Antibody Fv design against a DUF721 domain-containing protein

The target is a DUF721 domain-containing protein from Schleiferiaceae: MKRKNELSLGEVLQLLKKKYGWGDKMMEVAAKNAWYRILGPVAQNHTINISYERQTLTIHLNSSVLREELWMYKEKLIKAINEEIGQEEIVVKNIVLL

The starting Fv, with heavy (HC) and light (LC) chains each numbered sequentially: VH: QVQLQQSGADLVRPGASVKLSCTASGFTITDYFMHWVKQRPEQGLEWIGRIEFENGDTKYAPKFQDKATLTADTSSNTAYLQLSSLTSEDTAVYYCGRGMGLDSWGQGTTLTVSS VL: DIVMTQSQKLMSTSVGDRVSITCKASQIIYFFLAWYQQKPGQSPKPLIYLADDRFTGVPDRFTGSGSGTDFTLTINNVQSDDLADYFCLQFHSAPLTFGAGTKLELK

This is the structural model for those sequences.
Amino acid sequence: MKRKNELSLGEVLQLLKKKYGWGDKMMEVAAKNAWYRILGPVAQNHTINISYERQTLTIHLNSSVLREELWMYKEKLIKAINEEIGQEEIVVKNIVLL
Amino acid sequence: QVQLQQSGADLVRPGASVKLSCTASGFTITDYFMHWVKQRPEQGLEWIGRIEFENGDTKYAPKFQDKATLTADTSSNTAYLQLSSLTSEDTAVYYCGRGMGLDSWGQGTTLTVSS
Amino acid sequence: DIVMTQSQKLMSTSVGDRVSITCKASQIIYFFLAWYQQKPGQSPKPLIYLADDRFTGVPDRFTGSGSGTDFTLTINNVQSDDLADYFCLQFHSAPLTFGAGTKLELK
């Protein structure tokens, strides 16, 4: 059991969301986490880095095969990412695969 | 049109090794994941592994880790499955397939391991 | 390993009927699911990928639905040519795993 006054990162983020609403950094963290959860080991093994700006998630991949196939899945990925985040507003409008 | 042409049926003795081939037409194998699948009537379909030829990255199901070796020859657009130390349990139909979700399949190769 | 469960091994139907074949994943796989048709002596034929997208040339009486863990292949207006085995595949996580299959036969 955790110490009484110690909160995990997830618990801190939920408190900030409840109190202040979501800023750009929280949206960035949520979008990145959704990417890894949806793609699982495939993302972990092939993602070089991710950036988030102006509702666009840019993912650098070390596999051209994966980039080509995920390009075809783009609309399903955007939908799944926003559903995984669970916010009323759209967090990710576009995905760029590099 | 996309096609995967597999090598013909083979009959081999226990303890031997065999190399099955899968030649692609209508696409270049370096542009896709290539998979191998084993089918037996009582055990259904079992994924053996996949290869990504751009970087030579392979992934195997644990039960095939010491049984199977996936390779390719990009100049002939051909993927290979090598099976070692054959036993009667290796008697099956073997399929190759392409893409993350196996969107095209070869016709299958029947392997019979018999003494 | 992700277990794919097709609870119905055999389904009896008549031409013109609507049939629903189910597939359940032991953990969330989002939309990374495909459906295949297989007839005796043939390789699996792709029907649906990404849970609900039909492959080119597949009649629109075949529809896929579901996401997460519960998936359904629906065949409307069953034809005699639709009598086959039907398998699901998850391709979210290695090892890739198949359902045990559902055989569709004429009653």

Every structure and every effect on binding described here is a computed prediction, not a measurement.

The first candidate, LC Phe31Asp in CDR-L1, ranks far worse than the starting design, which remains the parent. The phenylalanine lies against target Lys76, Leu77 and Ala80, whereas the mutant cannot be placed reliably on the target. A short, charged side chain probably suits this largely nonpolar helical surface poorly.

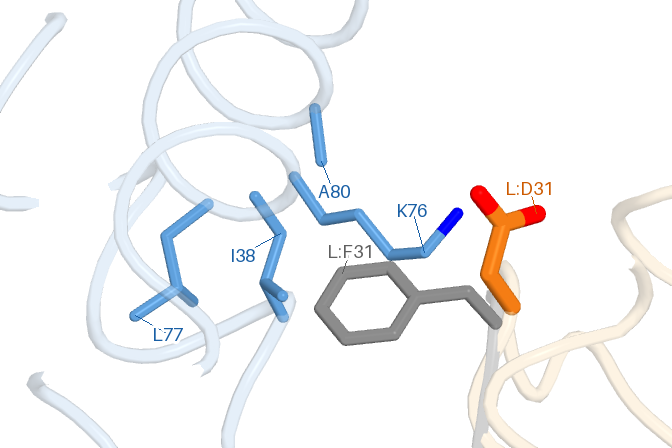
LC Phe31Asp overlaid on the parent's pose, with the old side chain gray, the new one orange, and target Ile38, Lys76, Leu77 and Ala80 blue. These views use one predicted model apiece and draw its polar contacts as dashes; the text goes by what most predictions agree on, which may be fewer bonds.

With LC Asp53Glu in CDR-L2, the prediction is essentially unchanged, and the parent stays. Both acids form a salt bridge with target Lys76, and the longer glutamate also leans against the lysine, to no evident benefit.

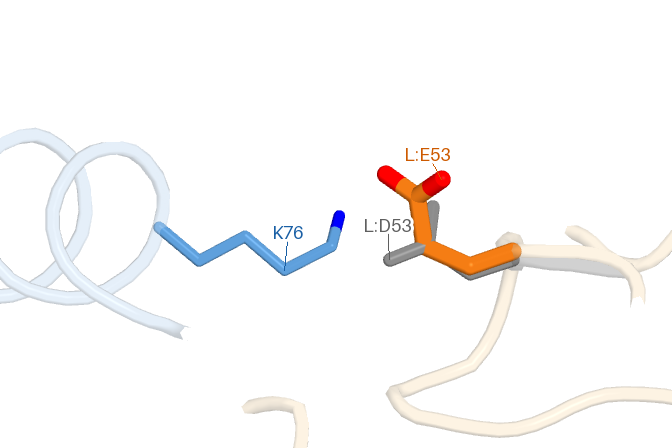
LC Asp53Glu beside target Lys76.

The next candidate combines HC Phe33Tyr and Asp57Ser with LC Phe31Val and Asp52Leu, and comes out far behind in the prediction. In the parent, HC Phe33 rests on target Val65, HC Asp57 grazes target His46, and LC Asp52 pairs with target Lys76. No dependable complex emerges, so the set is dropped. Losing the LC Phe31 ring or that salt bridge could be responsible, but the effects cannot be separated.

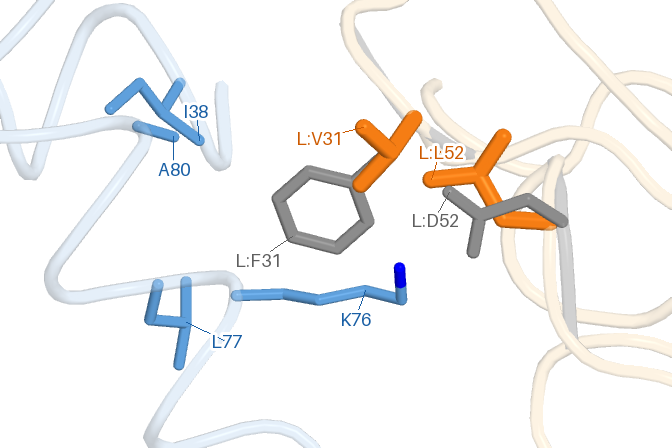
LC Phe31Val and Asp52Leu overlaid on the parent's pose, with target Ile38, Lys76, Leu77 and Ala80.

LC Asp53Gln ranks level with the parent and is not kept. Glutamine lies along target Lys76 but gives up the salt bridge. The charge here seems dispensable, perhaps because LC Asp52 still pairs with the same lysine.

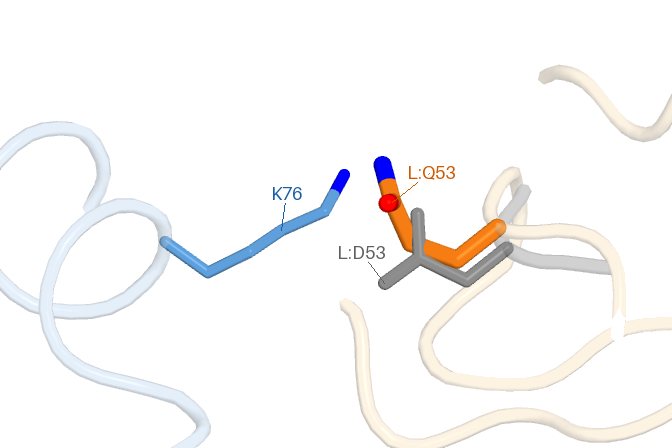
LC Asp53Gln beside target Lys76.

With HC Glu52Leu in CDR-H2, the modelled interface improves greatly, and this becomes the parent. The glutamate's hydrogen bond to target Ser63 gives way to a nonpolar contact between leucine and target Val65. Nearby, HC Glu54 takes over the bond to Ser63, settles against Val65 and hydrogen bonds to its backbone. The likely advantage is a better division of labor, with leucine covering the valine while one acid serves the polar groups.

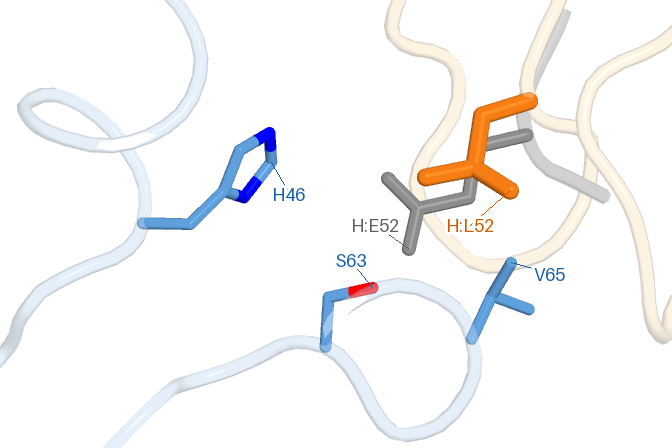
HC Glu52Leu with target His46, Ser63 and Val65.

HC Asp57Glu, in the same loop, is computed to be favorable and is carried forward. Either acid hydrogen bonds to target His46 in this background, and HC Glu54 actually loses its bond to the target Val65 backbone. The longer side chain may reach the histidine more comfortably, but the contacts do not explain the gain.

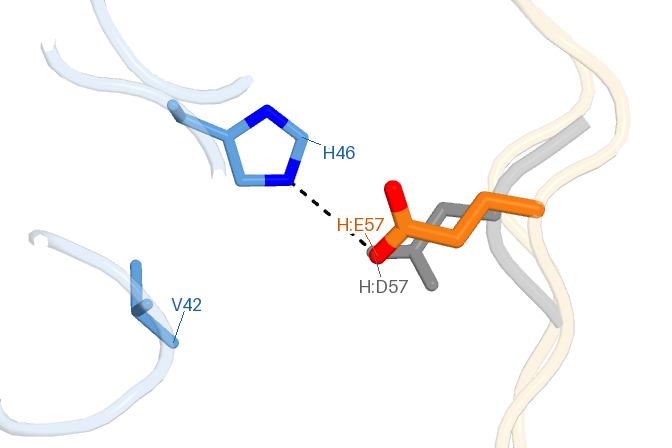
HC Asp57Glu with target Val42 and His46.

LC Leu50Ile in CDR-L2 makes no real difference to the ranking, so leucine stays. Both isomers sit against target Tyr73 and Lys76, and although HC Met100 loses contact with that tyrosine, either aliphatic shape appears acceptable.

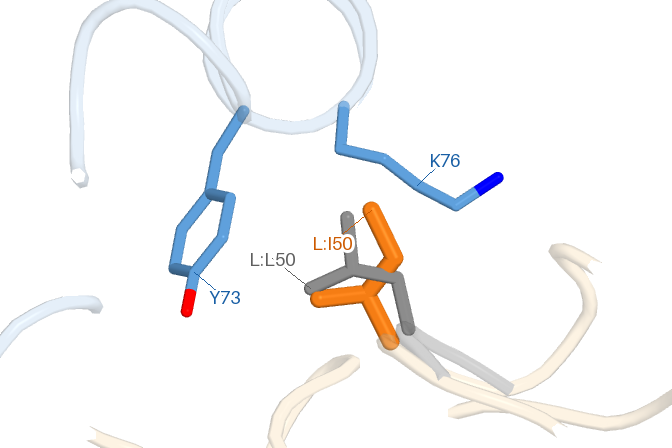
LC Leu50Ile with target Tyr73 and Lys76.

When HC Tyr32Phe is combined with LC Tyr30Leu, Phe31Met and Asp52Tyr, the candidate ranks far worse and is discarded. In the parent, HC Tyr32 only brushes target Val65 and Glu69, while LC Tyr30 lies across target Arg37, Ile38 and Glu84 and hydrogen bonds to the last. The mutant has no trustworthy binding pose. Removing two CDR-L1 rings and the LC Asp52 salt bridge together is plausibly too much, though no single mutation can be blamed.

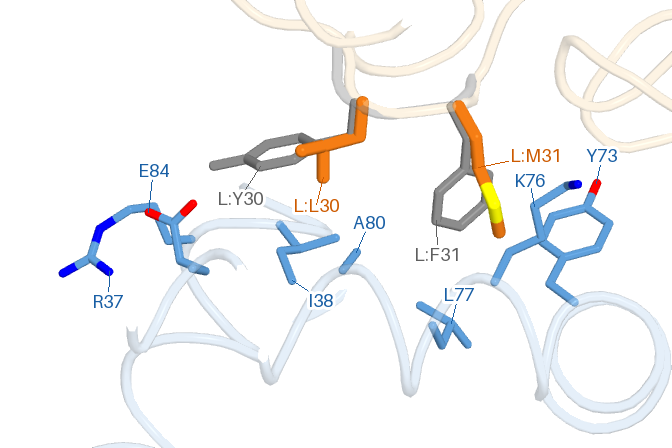
LC Phe31Met and Tyr30Leu overlaid on the parent's pose, with target Arg37, Ile38, Tyr73, Lys76, Leu77, Ala80 and Glu84.

HC Met100Pro in CDR-H3 is computed to be highly unfavorable and is rejected. Methionine contacts target Leu66, Glu69 and Tyr73, and its backbone hydrogen bonds to Glu69; with proline, the placement of the Fv becomes uncertain. Proline lacks an amide hydrogen and restricts the backbone, so it probably breaks that bond or distorts the loop.

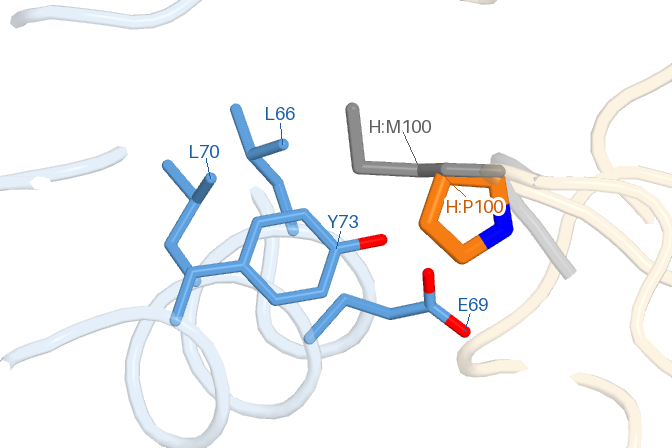
HC Met100Pro overlaid on the parent's pose, with target Leu66, Glu69, Leu70 and Tyr73.

With LC Asp52Tyr alone, the modelled interface deteriorates sharply, and aspartate is retained. The salt bridge from this CDR-L2 position to target Lys76 shrinks to a glancing contact. HC Glu54 regains its bond to the target Val65 backbone, but that does not compensate. Of the two neighboring LC acids, Asp52 looks the more important, although tyrosine's bulk may also contribute.

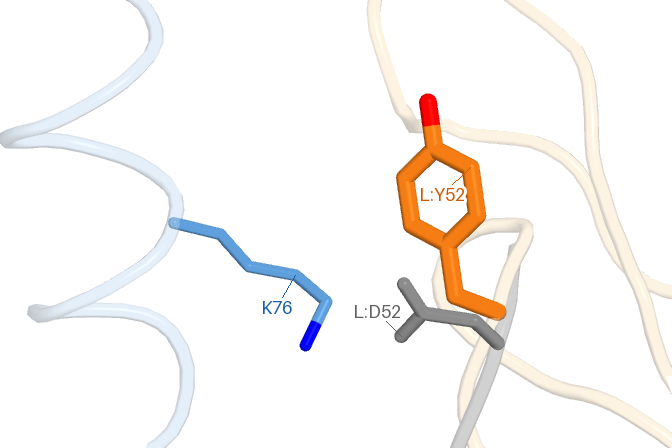
LC Asp52Tyr beside target Lys76.

A candidate carrying HC Gly101Asp with LC Tyr30Asn, Phe32Trp and Leu50Ile falls far behind in the prediction and is set aside. Where glycine skimmed target Tyr73, HC Asp101 hydrogen bonds to it, but brings a negative charge close to target Glu69. LC Asn30 bonds to the backbone of target Arg37 and Ile38 while abandoning Glu84. LC Trp32 keeps the phenylalanine's contacts with target Leu39 and Tyr73, reaches Leu77, and trades packing against Ile38 for a bond to its backbone. Since LC Leu50Ile was neutral alone, suspicion falls on charge repulsion, the missing tyrosine or the larger ring. New hydrogen bonds evidently do not guarantee a better design.

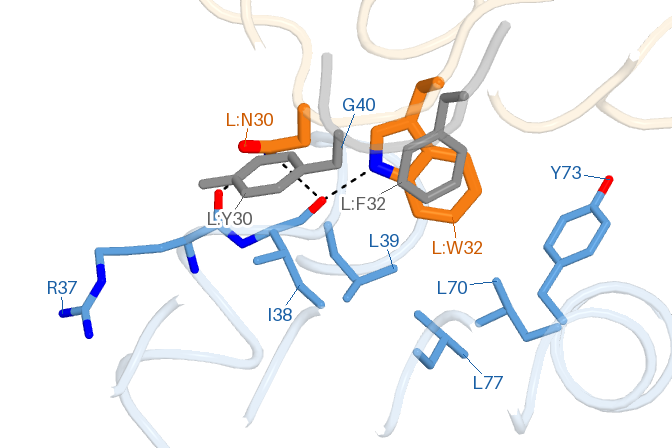
LC Phe32Trp and Tyr30Asn with target Arg37, Ile38, Leu39, Tyr73 and Leu77.

HC Asn55Ile, Thr58Ile and Gly99Ser, together with LC His92Gln, come out ahead in the prediction, and all four enter the parent. In CDR-H2, HC Asn55 hardly reached target His46, whereas isoleucine nestles against target Asn62 and Ser63. HC position 58 still makes no consistent contact, HC position 99 still grazes target Glu69, and LC Gln92 preserves the bond to the target Ile38 backbone. Elsewhere, HC Phe33 gains target Leu66, HC Glu54 recovers its bond to the target Val65 backbone, and HC Asp103 is no longer close to the like charge of target Glu69. The packing by HC Ile55 is a tempting explanation, but no candidate isolates it.

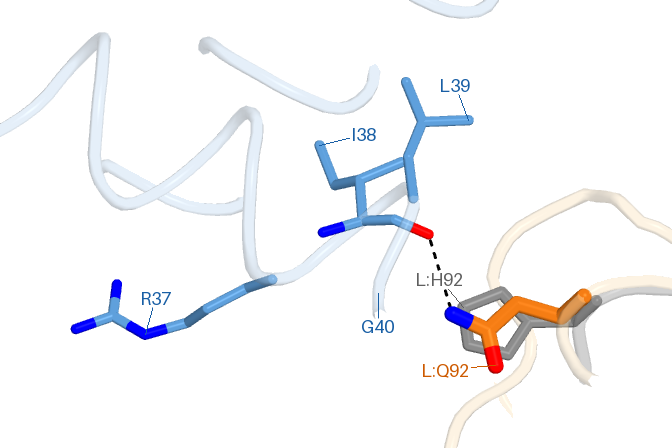
LC His92Gln with target Arg37, Ile38, Leu39 and Gly40.

Combining HC Leu52Asp and Ser99Arg with LC Tyr30Pro and Ser93Ala ranks far worse, leaving the parent in place. HC Arg99 gains a salt bridge to target Glu69, and LC Ala93, like the serine, only skims target Pro41. However, LC Pro30 keeps just target Ile38 of the tyrosine's partners. HC Asp52 still touches target Val65 but bonds to target Ser63, which HC Glu54 no longer does, recalling the starting arrangement. Either of these last two changes could outweigh the new salt bridge.

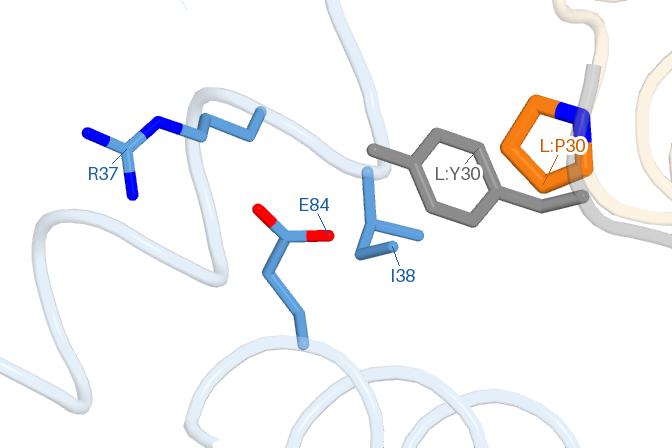
LC Tyr30Pro with target Arg37, Ile38 and Glu84.

HC Glu54Pro is computed to be unfavorable and is not adopted. Glutamate fits against target Ser63, Ser64 and Val65, bonding to both serines and to the backbone of Ser64 and Val65; proline makes only marginal contact. The acid probably suits this site because the first turn of a helix exposes backbone amides, which a proline side chain cannot engage.

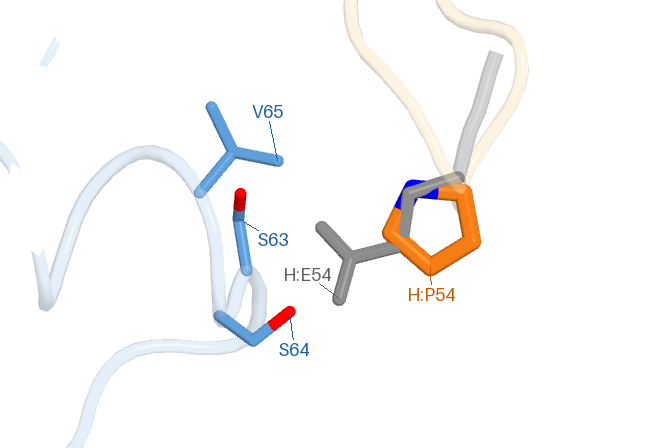
HC Glu54Pro with target Ser63, Ser64 and Val65.

HC Met100Leu leaves the prediction about where it was, and methionine stays. Leucine loses the packing against target Leu66, Glu69 and Tyr73 but keeps the backbone hydrogen bond to Glu69, while LC Ser93 now rests against target Pro41. Taken with the proline result, this suggests that the backbone matters more here than the exact side chain.

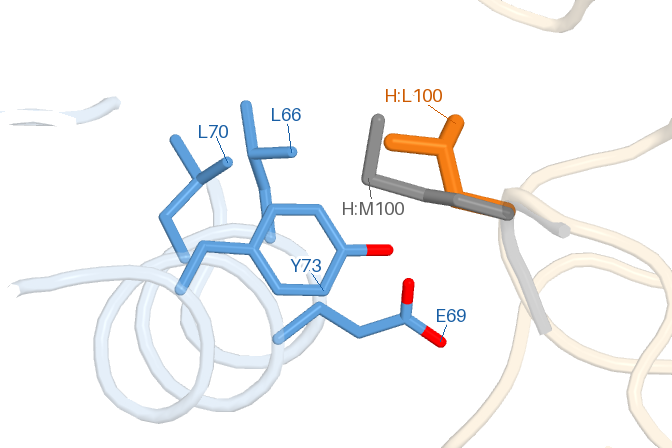
HC Met100Leu with target Leu66, Glu69, Leu70 and Tyr73.

The best design carries HC Glu52Leu, Asn55Ile, Asp57Glu, Thr58Ile and Gly99Ser with LC His92Gln. It ranks far better than the start, and its interface is predicted with confidence.

Its sequence: VH: QVQLQQSGADLVRPGASVKLSCTASGFTITDYFMHWVKQRPEQGLEWIGRILFEIGEIKYAPKFQDKATLTADTSSNTAYLQLSSLTSEDTAVYYCGRSMGLDSWGQGTTLTVSS VL: DIVMTQSQKLMSTSVGDRVSITCKASQIIYFFLAWYQQKPGQSPKPLIYLADDRFTGVPDRFTGSGSGTDFTLTINNVQSDDLADYFCLQFQSAPLTFGAGTKLELK

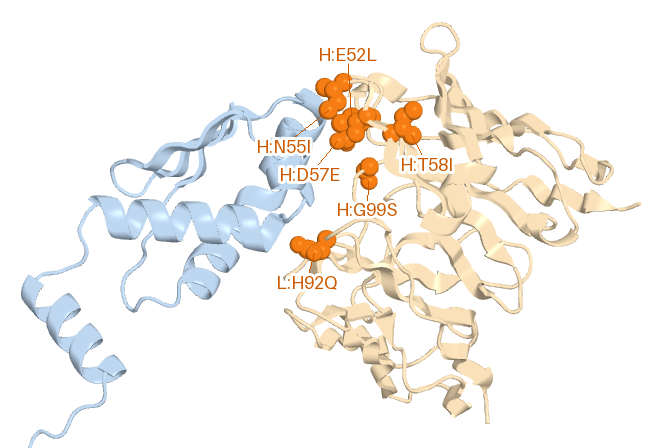
The final complex, with the target pale blue, the Fv pale orange and side chains that differ from the start as orange spheres.

On the heavy chain, the predictions favor nonpolar Leu52 and Phe33 over target Val65, a hydrogen bond acceptor such as Glu54 at target Ser63 and Ser64, and glutamate over aspartate at position 57, facing target His46. HC Ile55 is supported only as part of a group. HC position 100 accepts methionine or leucine, with its backbone bonded to target Glu69.

On the light chain, they favor keeping the aromatic run of Tyr30, Phe31 and Phe32 against the target surface around Ile38, Tyr73 and Leu77, though only Phe31 is tested alone. They also favor leucine or isoleucine at LC position 50 and aspartate at LC position 52 for target Lys76, while LC position 53 need not be charged. They argue against aspartate at LC position 31, tyrosine at LC position 52 and proline at HC positions 54 and 100. An acid at HC position 52 also looks best avoided, as, less certainly, does one at HC position 101, beside target Glu69.